Side-chain replacements in a minibinder against a metal-dependent transcriptional regulator

The target, a metal-dependent transcriptional regulator from Archaeoglobi, or possibly one domain of it: MSTMDTEFIIRTLFKAHESGNYVIGPSYLAEELEIPKSTAQKILLRLSELGYGFYVEKKGFILSEHGLREGKKILRKHRLLECLLEDLGLDKSEICEEASKIDLALGDGLERLIEERYGKRERCPCGKPIPSF

The starting binder, 65 residues long: PLTPEERDLLAYREFVASEGKDPAARLRMFRLIDKQVEEAGPEFFADYDPEDDMTPEELAAYRAQ

Predicted starting complex, target first:
Amino acid sequence: MSTMDTEFIIRTLFKAHESGNYVIGPSYLAEELEIPKSTAQKILLRLSELGYGFYVEKKGFILSEHGLREGKKILRKHRLLECLLEDLGLDKSEICEEASKIDLALGDGLERLIEERYGKRERCPCGKPIPSF
Amino acid sequence: PLTPEERDLLAYREFVASEGKDPAARLRMFRLIDKQVEEAGPEFFADYDPEDDMTPEELAAYRAQ
């Protein structure tokens, strides 16, 4: 599983955790990613092997402290990027989708500039909290 | 007094802090999982039987509640 694929999946899992869903089943992930349940289950088992969480058979995946930290990093990057897109004039109905196409591809230089400019914001344009450390 | 949401977060934190190894933390986390599975609908978790992954003591405690 590539690093970008891992980040995409961790972002998805952390969004669920942020909403109070501390266990994430294969069916939830399969629906979110539009993949088969068996593939989603294999992904969750692999993430557990890599230390991102604990897979409880027949119940699902629980993010570890490492998984939470990585998820916060990824989601913070996404939501700070949304702030940039809003400032550029992108319509609010498109911001989340466009940010999702770009956020995982951000290089270190651009990410640093976005952090400098928007890193003190508490909420994204959609009103959701921006994770902090 | 803890809200239901605070109790859920605490169960999660205790489970993670013990790396899933403390029997009491595991039991509280399994109860939280059952609640979330019930709220989401059992079809989202039907592919797998968690009882296969429990010790006899955990299984007895789980089934008693």

The site on the target includes a loop carrying Gly20, Asn21, Tyr22, Val23 and Gly25, and strand residues Phe54, Val56, Lys59, Ile62 and Leu63. Other loops supply Glu57, Lys58 and Ser64, while helices add His17, Ser27, Lys37, Glu65 and Leu68.

All structures and binding effects here are computed, so treat them as plausible guesses and not as measurements. Each mutant is made from the best design so far, called the working design, and compared with it. At first this is the starting binder, which has no reliably predicted position on the target.

1. Replacing the binder's loop residue Asp53 with Ala leaves predicted affinity about the same. A negative charge gives way to a methyl group, but the binder is not placed with confidence before or after, so there are no contacts to compare. The replacement is not kept.

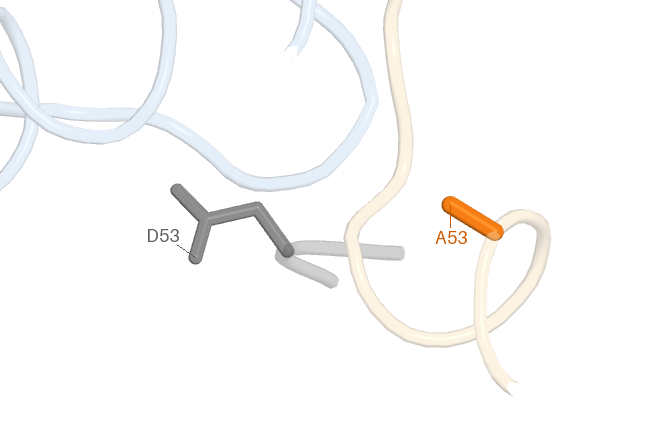
Asp53 to Ala, with the old binder laid onto the new pose; close-ups show the old side chain gray, the new one orange and target residues blue, though here none is near enough to draw. Here and below, any dashes link polar atoms that lie close in one sampled model; the discussion ignores those that don't recur across predictions.

2. Phe15 to Met in the binder's first helix, together with Asp49 to Val in a loop, ranks lower. An aromatic ring becomes a flexible chain, and a carboxylate becomes a branched hydrocarbon. Either could be responsible, and with no dependable pose the contacts cannot decide between them.

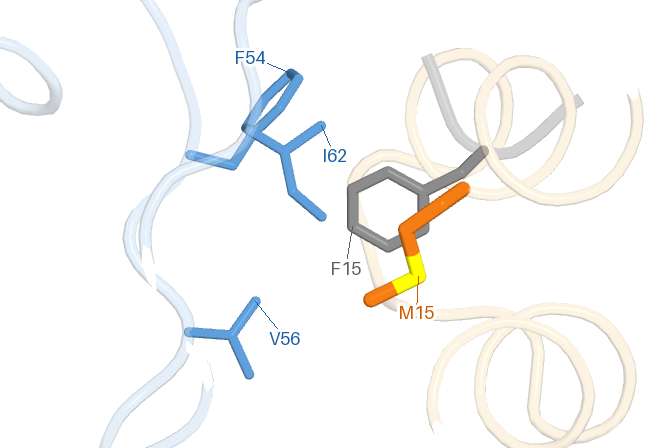
Phe15 to Met, with target residues Phe54, Val56 and Ile62.

3. The binder takes Leu32 to Met in its second helix and Asp53 to Val in the loop, and its rank hardly moves. The first replacement preserves hydrophobic character, while the second removes a charge. Docking stays uncertain, and neither is carried forward.

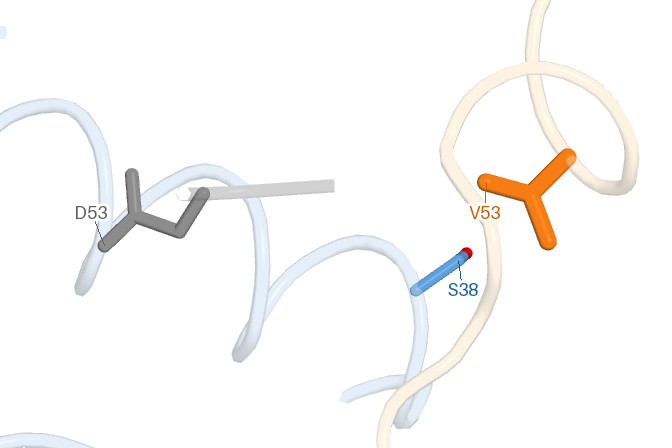
Asp53 to Val near target Ser38, with the old binder superimposed on the new pose.

4. With Phe44 to Ile in a binder loop, the modelled interaction is essentially unchanged. The side chain stays hydrophobic but loses its flat ring. A tie between two poorly placed binders says little about which shape the position prefers, and Phe44 stays.

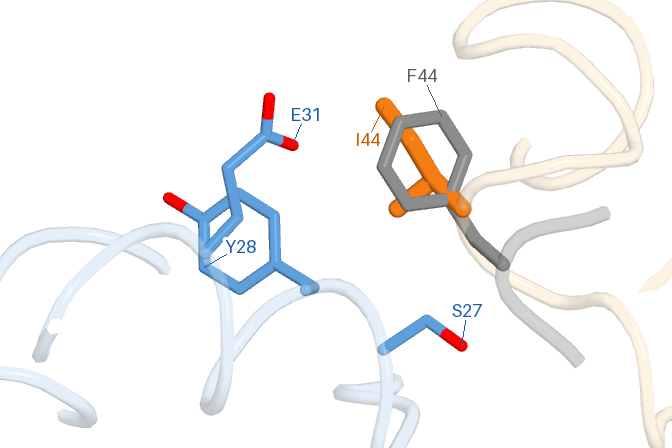
Phe44 to Ile, with Ser27, Tyr28 and Glu31 of the target.

5. Combining Gln36 to Thr in the binder's second helix with Asp53 to Asn in the loop lowers predicted affinity. Threonine has less reach than glutamine and is less suited to a helix, whereas asparagine keeps roughly the shape of aspartate without its charge. There are no trustworthy contacts to consult, and this mutant alone cannot separate the two effects.

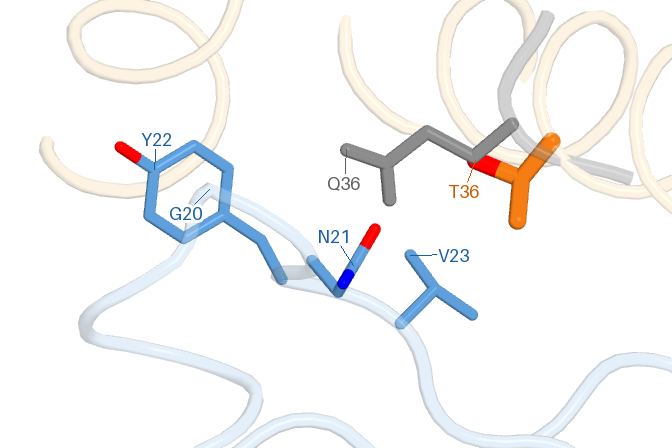
Gln36 to Thr beside target residues Gly20, Asn21, Tyr22 and Val23.

6. When Phe15 to Ile in the binder's first helix is paired with Asp52 to Trp in the loop, the modelled interaction gets weaker. The pose remains unresolved. Both mutants lacking Phe15 rank lower, which suggests that its ring is useful, although each carries a second replacement that could account for the loss.

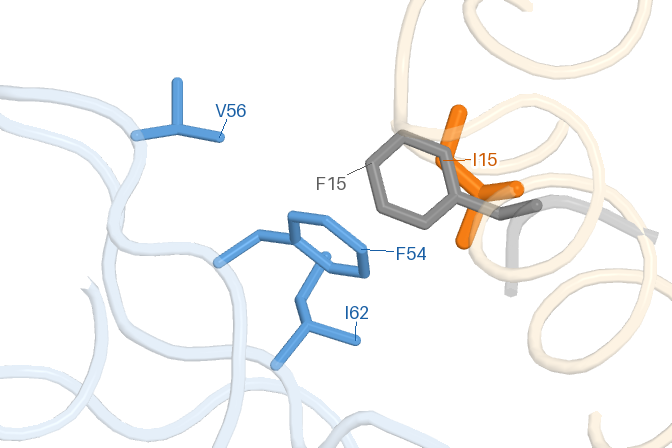
Phe15 to Ile, shown with the target's Phe54, Val56 and Ile62.

7. Leu9 to Tyr in the binder's first helix, along with Asp53 to Asn in the loop, ranks about level with the working design. Adding a phenolic ring and removing a charge does not settle the binder on the target, and both replacements are set aside.

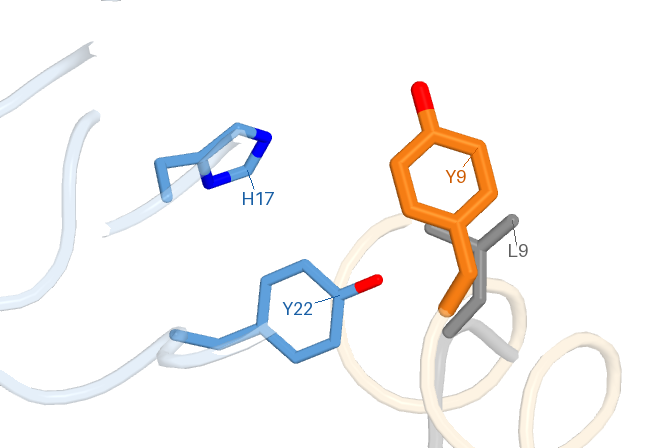
Leu9 to Tyr, with target residues His17 and Tyr22.

8. Changing the binder's loop residue Asp49 to Tyr makes no appreciable difference to predicted affinity. Tyrosine offers much more surface for packing than aspartate, yet no well-defined complex emerges. The starting sequence is still the working design.

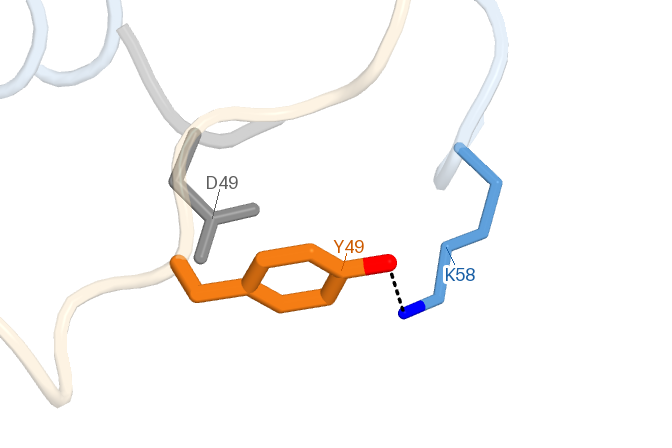
Asp49 to Tyr near target Lys58, with the old binder overlaid on the new pose.

9. Val16 to Thr in the binder's first helix comes with Ala46 to Pro in a loop, and the modelled interaction gets far stronger. The binder now has a confident placement. Even so, Thr16 only grazes target Phe54, Leu63, Ser64 and Glu65, and Pro46 only brushes target Ser27 and Lys37, so direct contacts do not explain the gain. Proline may restrict the loop to a useful shape, and threonine may suit a partly polar edge better than valine. Neither is tested alone, and both enter the working design.

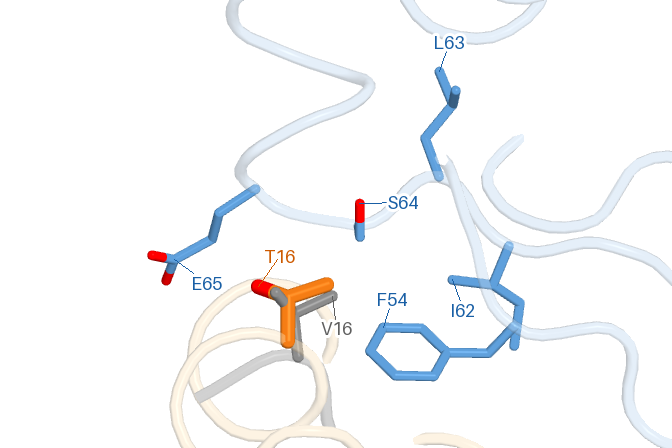
Val16 to Thr, with target Phe54, Ile62, Leu63, Ser64 and Glu65.

10. Gln36 to Asp, in the binder's second helix, ranks far lower. In the working design, Gln36 hydrogen-bonds to the backbone of target Gly20, Tyr22 and Val23 and rests against Asn21 and Tyr22. With aspartate, the binder can no longer be placed reliably. A glutamine amide both donates and accepts hydrogen bonds, while the shorter carboxylate only accepts them, so it probably cannot satisfy this stretch of backbone.

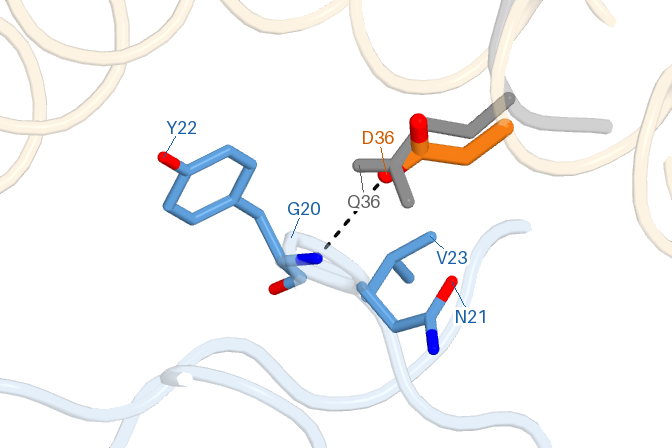
Gln36 to Asp beside the target loop from Gly20 to Val23.

11. Binder Gln36 to Thr, this time on its own, gives lower predicted affinity. The pose survives and Thr36 lies against target Val23, but the hydrogen bonds to the target backbone are gone, presumably because threonine is too short. Elsewhere, binder Asp8, Phe45 and Pro46 gain packing with target Tyr22, Gly25 and Lys37, respectively. These additions do not make up the difference, and Gln36 is retained.

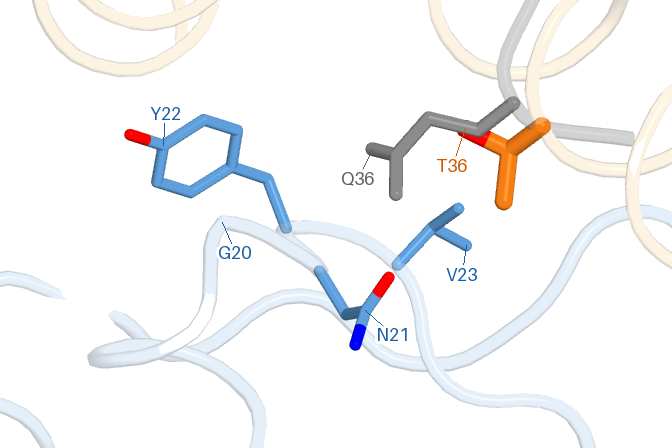
Gln36 to Thr, with Gly20, Asn21, Tyr22 and Val23 of the target.

12. With Arg13 to Ala in the binder's first helix and Gln36 to Met in its second, the modelled interaction gets much weaker. The docking also becomes uncertain. Arg13 makes only glancing contact with target Glu65 in the working design, so suspicion falls on position 36, where methionine has the length of glutamine but lacks its hydrogen-bonding amide. That reading fits the aspartate and threonine mutants, though a contribution from Arg13 cannot be excluded.

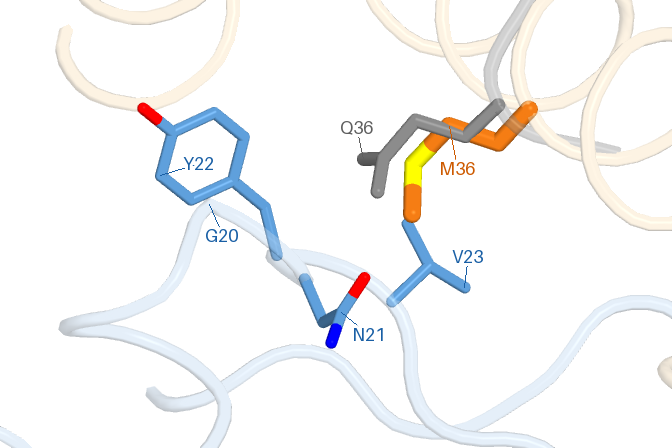
Gln36 to Met, shown with target residues Gly20 through Val23.

13. Predicted affinity is far lower when the binder's loop residue Pro50 goes to Trp. The backbone of Pro50 accepts a hydrogen bond from target Lys59, whereas the mutant has no dependable pose. Tryptophan has the same backbone carbonyl, so the likelier cause is a change in loop shape once the proline ring is gone, or difficulty accommodating the large indole.

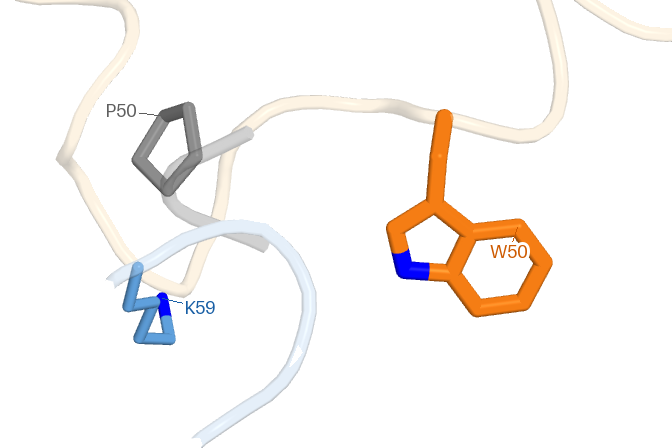
Pro50 to Trp near target Lys59, with the mutant laid onto the earlier design's pose.

14. Two binder loop replacements, Glu19 to Phe and Asp53 to His, together rank far below the working design. Before the change, Glu19 lies against target Phe54 and Asp53 against target Val56; afterwards the binder's position is in doubt. Rings might seem good partners for these hydrophobic residues, but they may be too bulky, or losing two negative charges may matter at a site bearing several lysines. The blame cannot be assigned to either one.

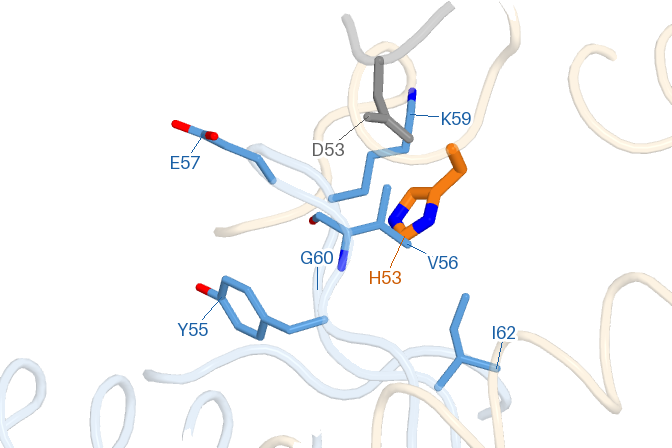
Asp53 to His, with the mutant overlaid on the earlier pose and target residues including Val56, Lys59 and Ile62.

15. Asp52 to Ala, in the binder's loop, gives higher predicted affinity. Both residues sit against target Lys58, and the aspartate forms no salt bridge with it, so a methyl group may supply the packing without the cost of partly burying a charge. Binder Ile33 also gains contact with target Ile62, which suggests a small adjustment in the overall fit. Ala52 joins the working design.

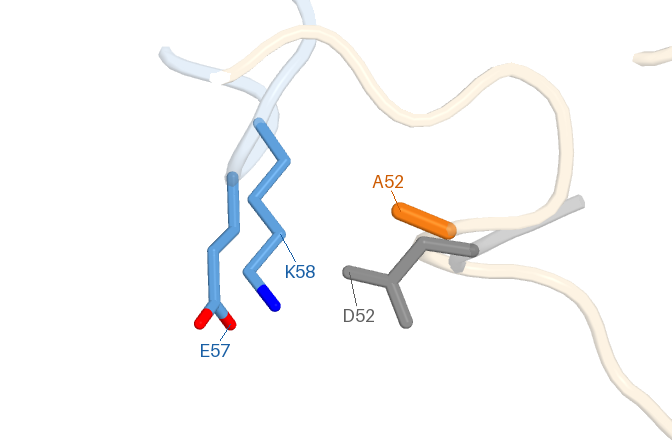
Asp52 to Ala, with target residues Glu57 and Lys58.

16. Thr16 to Lys, in the binder's first helix, ranks about the same. Where threonine only skims the target, lysine forms a salt bridge with target Glu65 and leans on Leu68. The cost of desolvating and ordering a long, charged side chain may cancel what these contacts offer. The working design keeps Thr16.

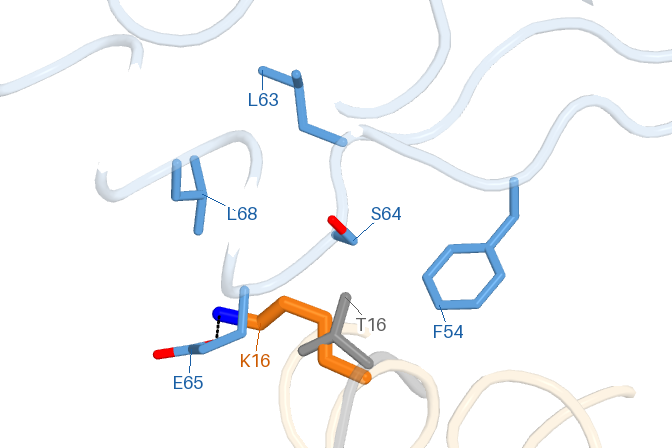
Thr16 to Lys, with target Phe54, Leu63, Ser64, Glu65 and Leu68.

The best design of the series carries Val16 to Thr, Ala46 to Pro and Asp52 to Ala. It ranks far higher than the start and has a confidently predicted interface.

Its sequence is: PLTPEERDLLAYREFTASEGKDPAARLRMFRLIDKQVEEAGPEFFPDYDPEADMTPEELAAYRAQ

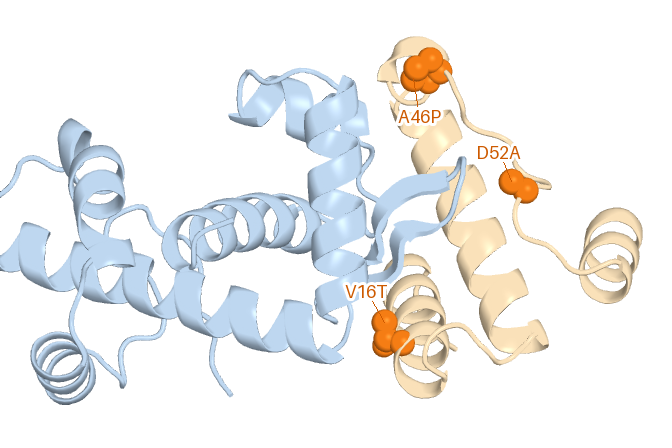
The whole final complex, with the target pale blue, the binder pale orange and the side chains that differ from the start as orange spheres.

Against this target, the predictions favor a binder that combines hydrophobic packing with hydrogen bonds to the backbone of the target's Gly20 to Val23 loop. The clearest preference is for glutamine at binder position 36, apparently for both its reach and its amide. Nearby, binder Leu32 covers target Tyr22, and Ile33 meets target Val23 and Ile62. Binder Tyr12 lies against target His17, Tyr22, Ile62, Leu63 and Leu68 and hydrogen-bonds to the Leu63 backbone. Binder Phe15, Met29 and Phe30 together cover the target's strand residues Phe54, Val56, Lys59 and Ile62. Aromatic or aliphatic side chains appear to suit these packing positions, although that rests mostly on modelled contacts.

In the binder's long loop, Phe45 meets target Val23 and Gly25, Asp47 pairs with target Lys37, and Tyr48, Asp49 and Pro50 engage the target's Lys58 and Lys59 through packing and backbone hydrogen bonds. The predictions favor proline at binder position 50, alanine over aspartate at 52, and Pro46 together with Thr16, for which lysine serves about equally well. They disfavor aspartate or threonine at 36 and tryptophan at 50. On the less certain evidence of paired replacements, they also argue against methionine at 36, against giving up the ring of Phe15, and against putting rings at both 19 and 53.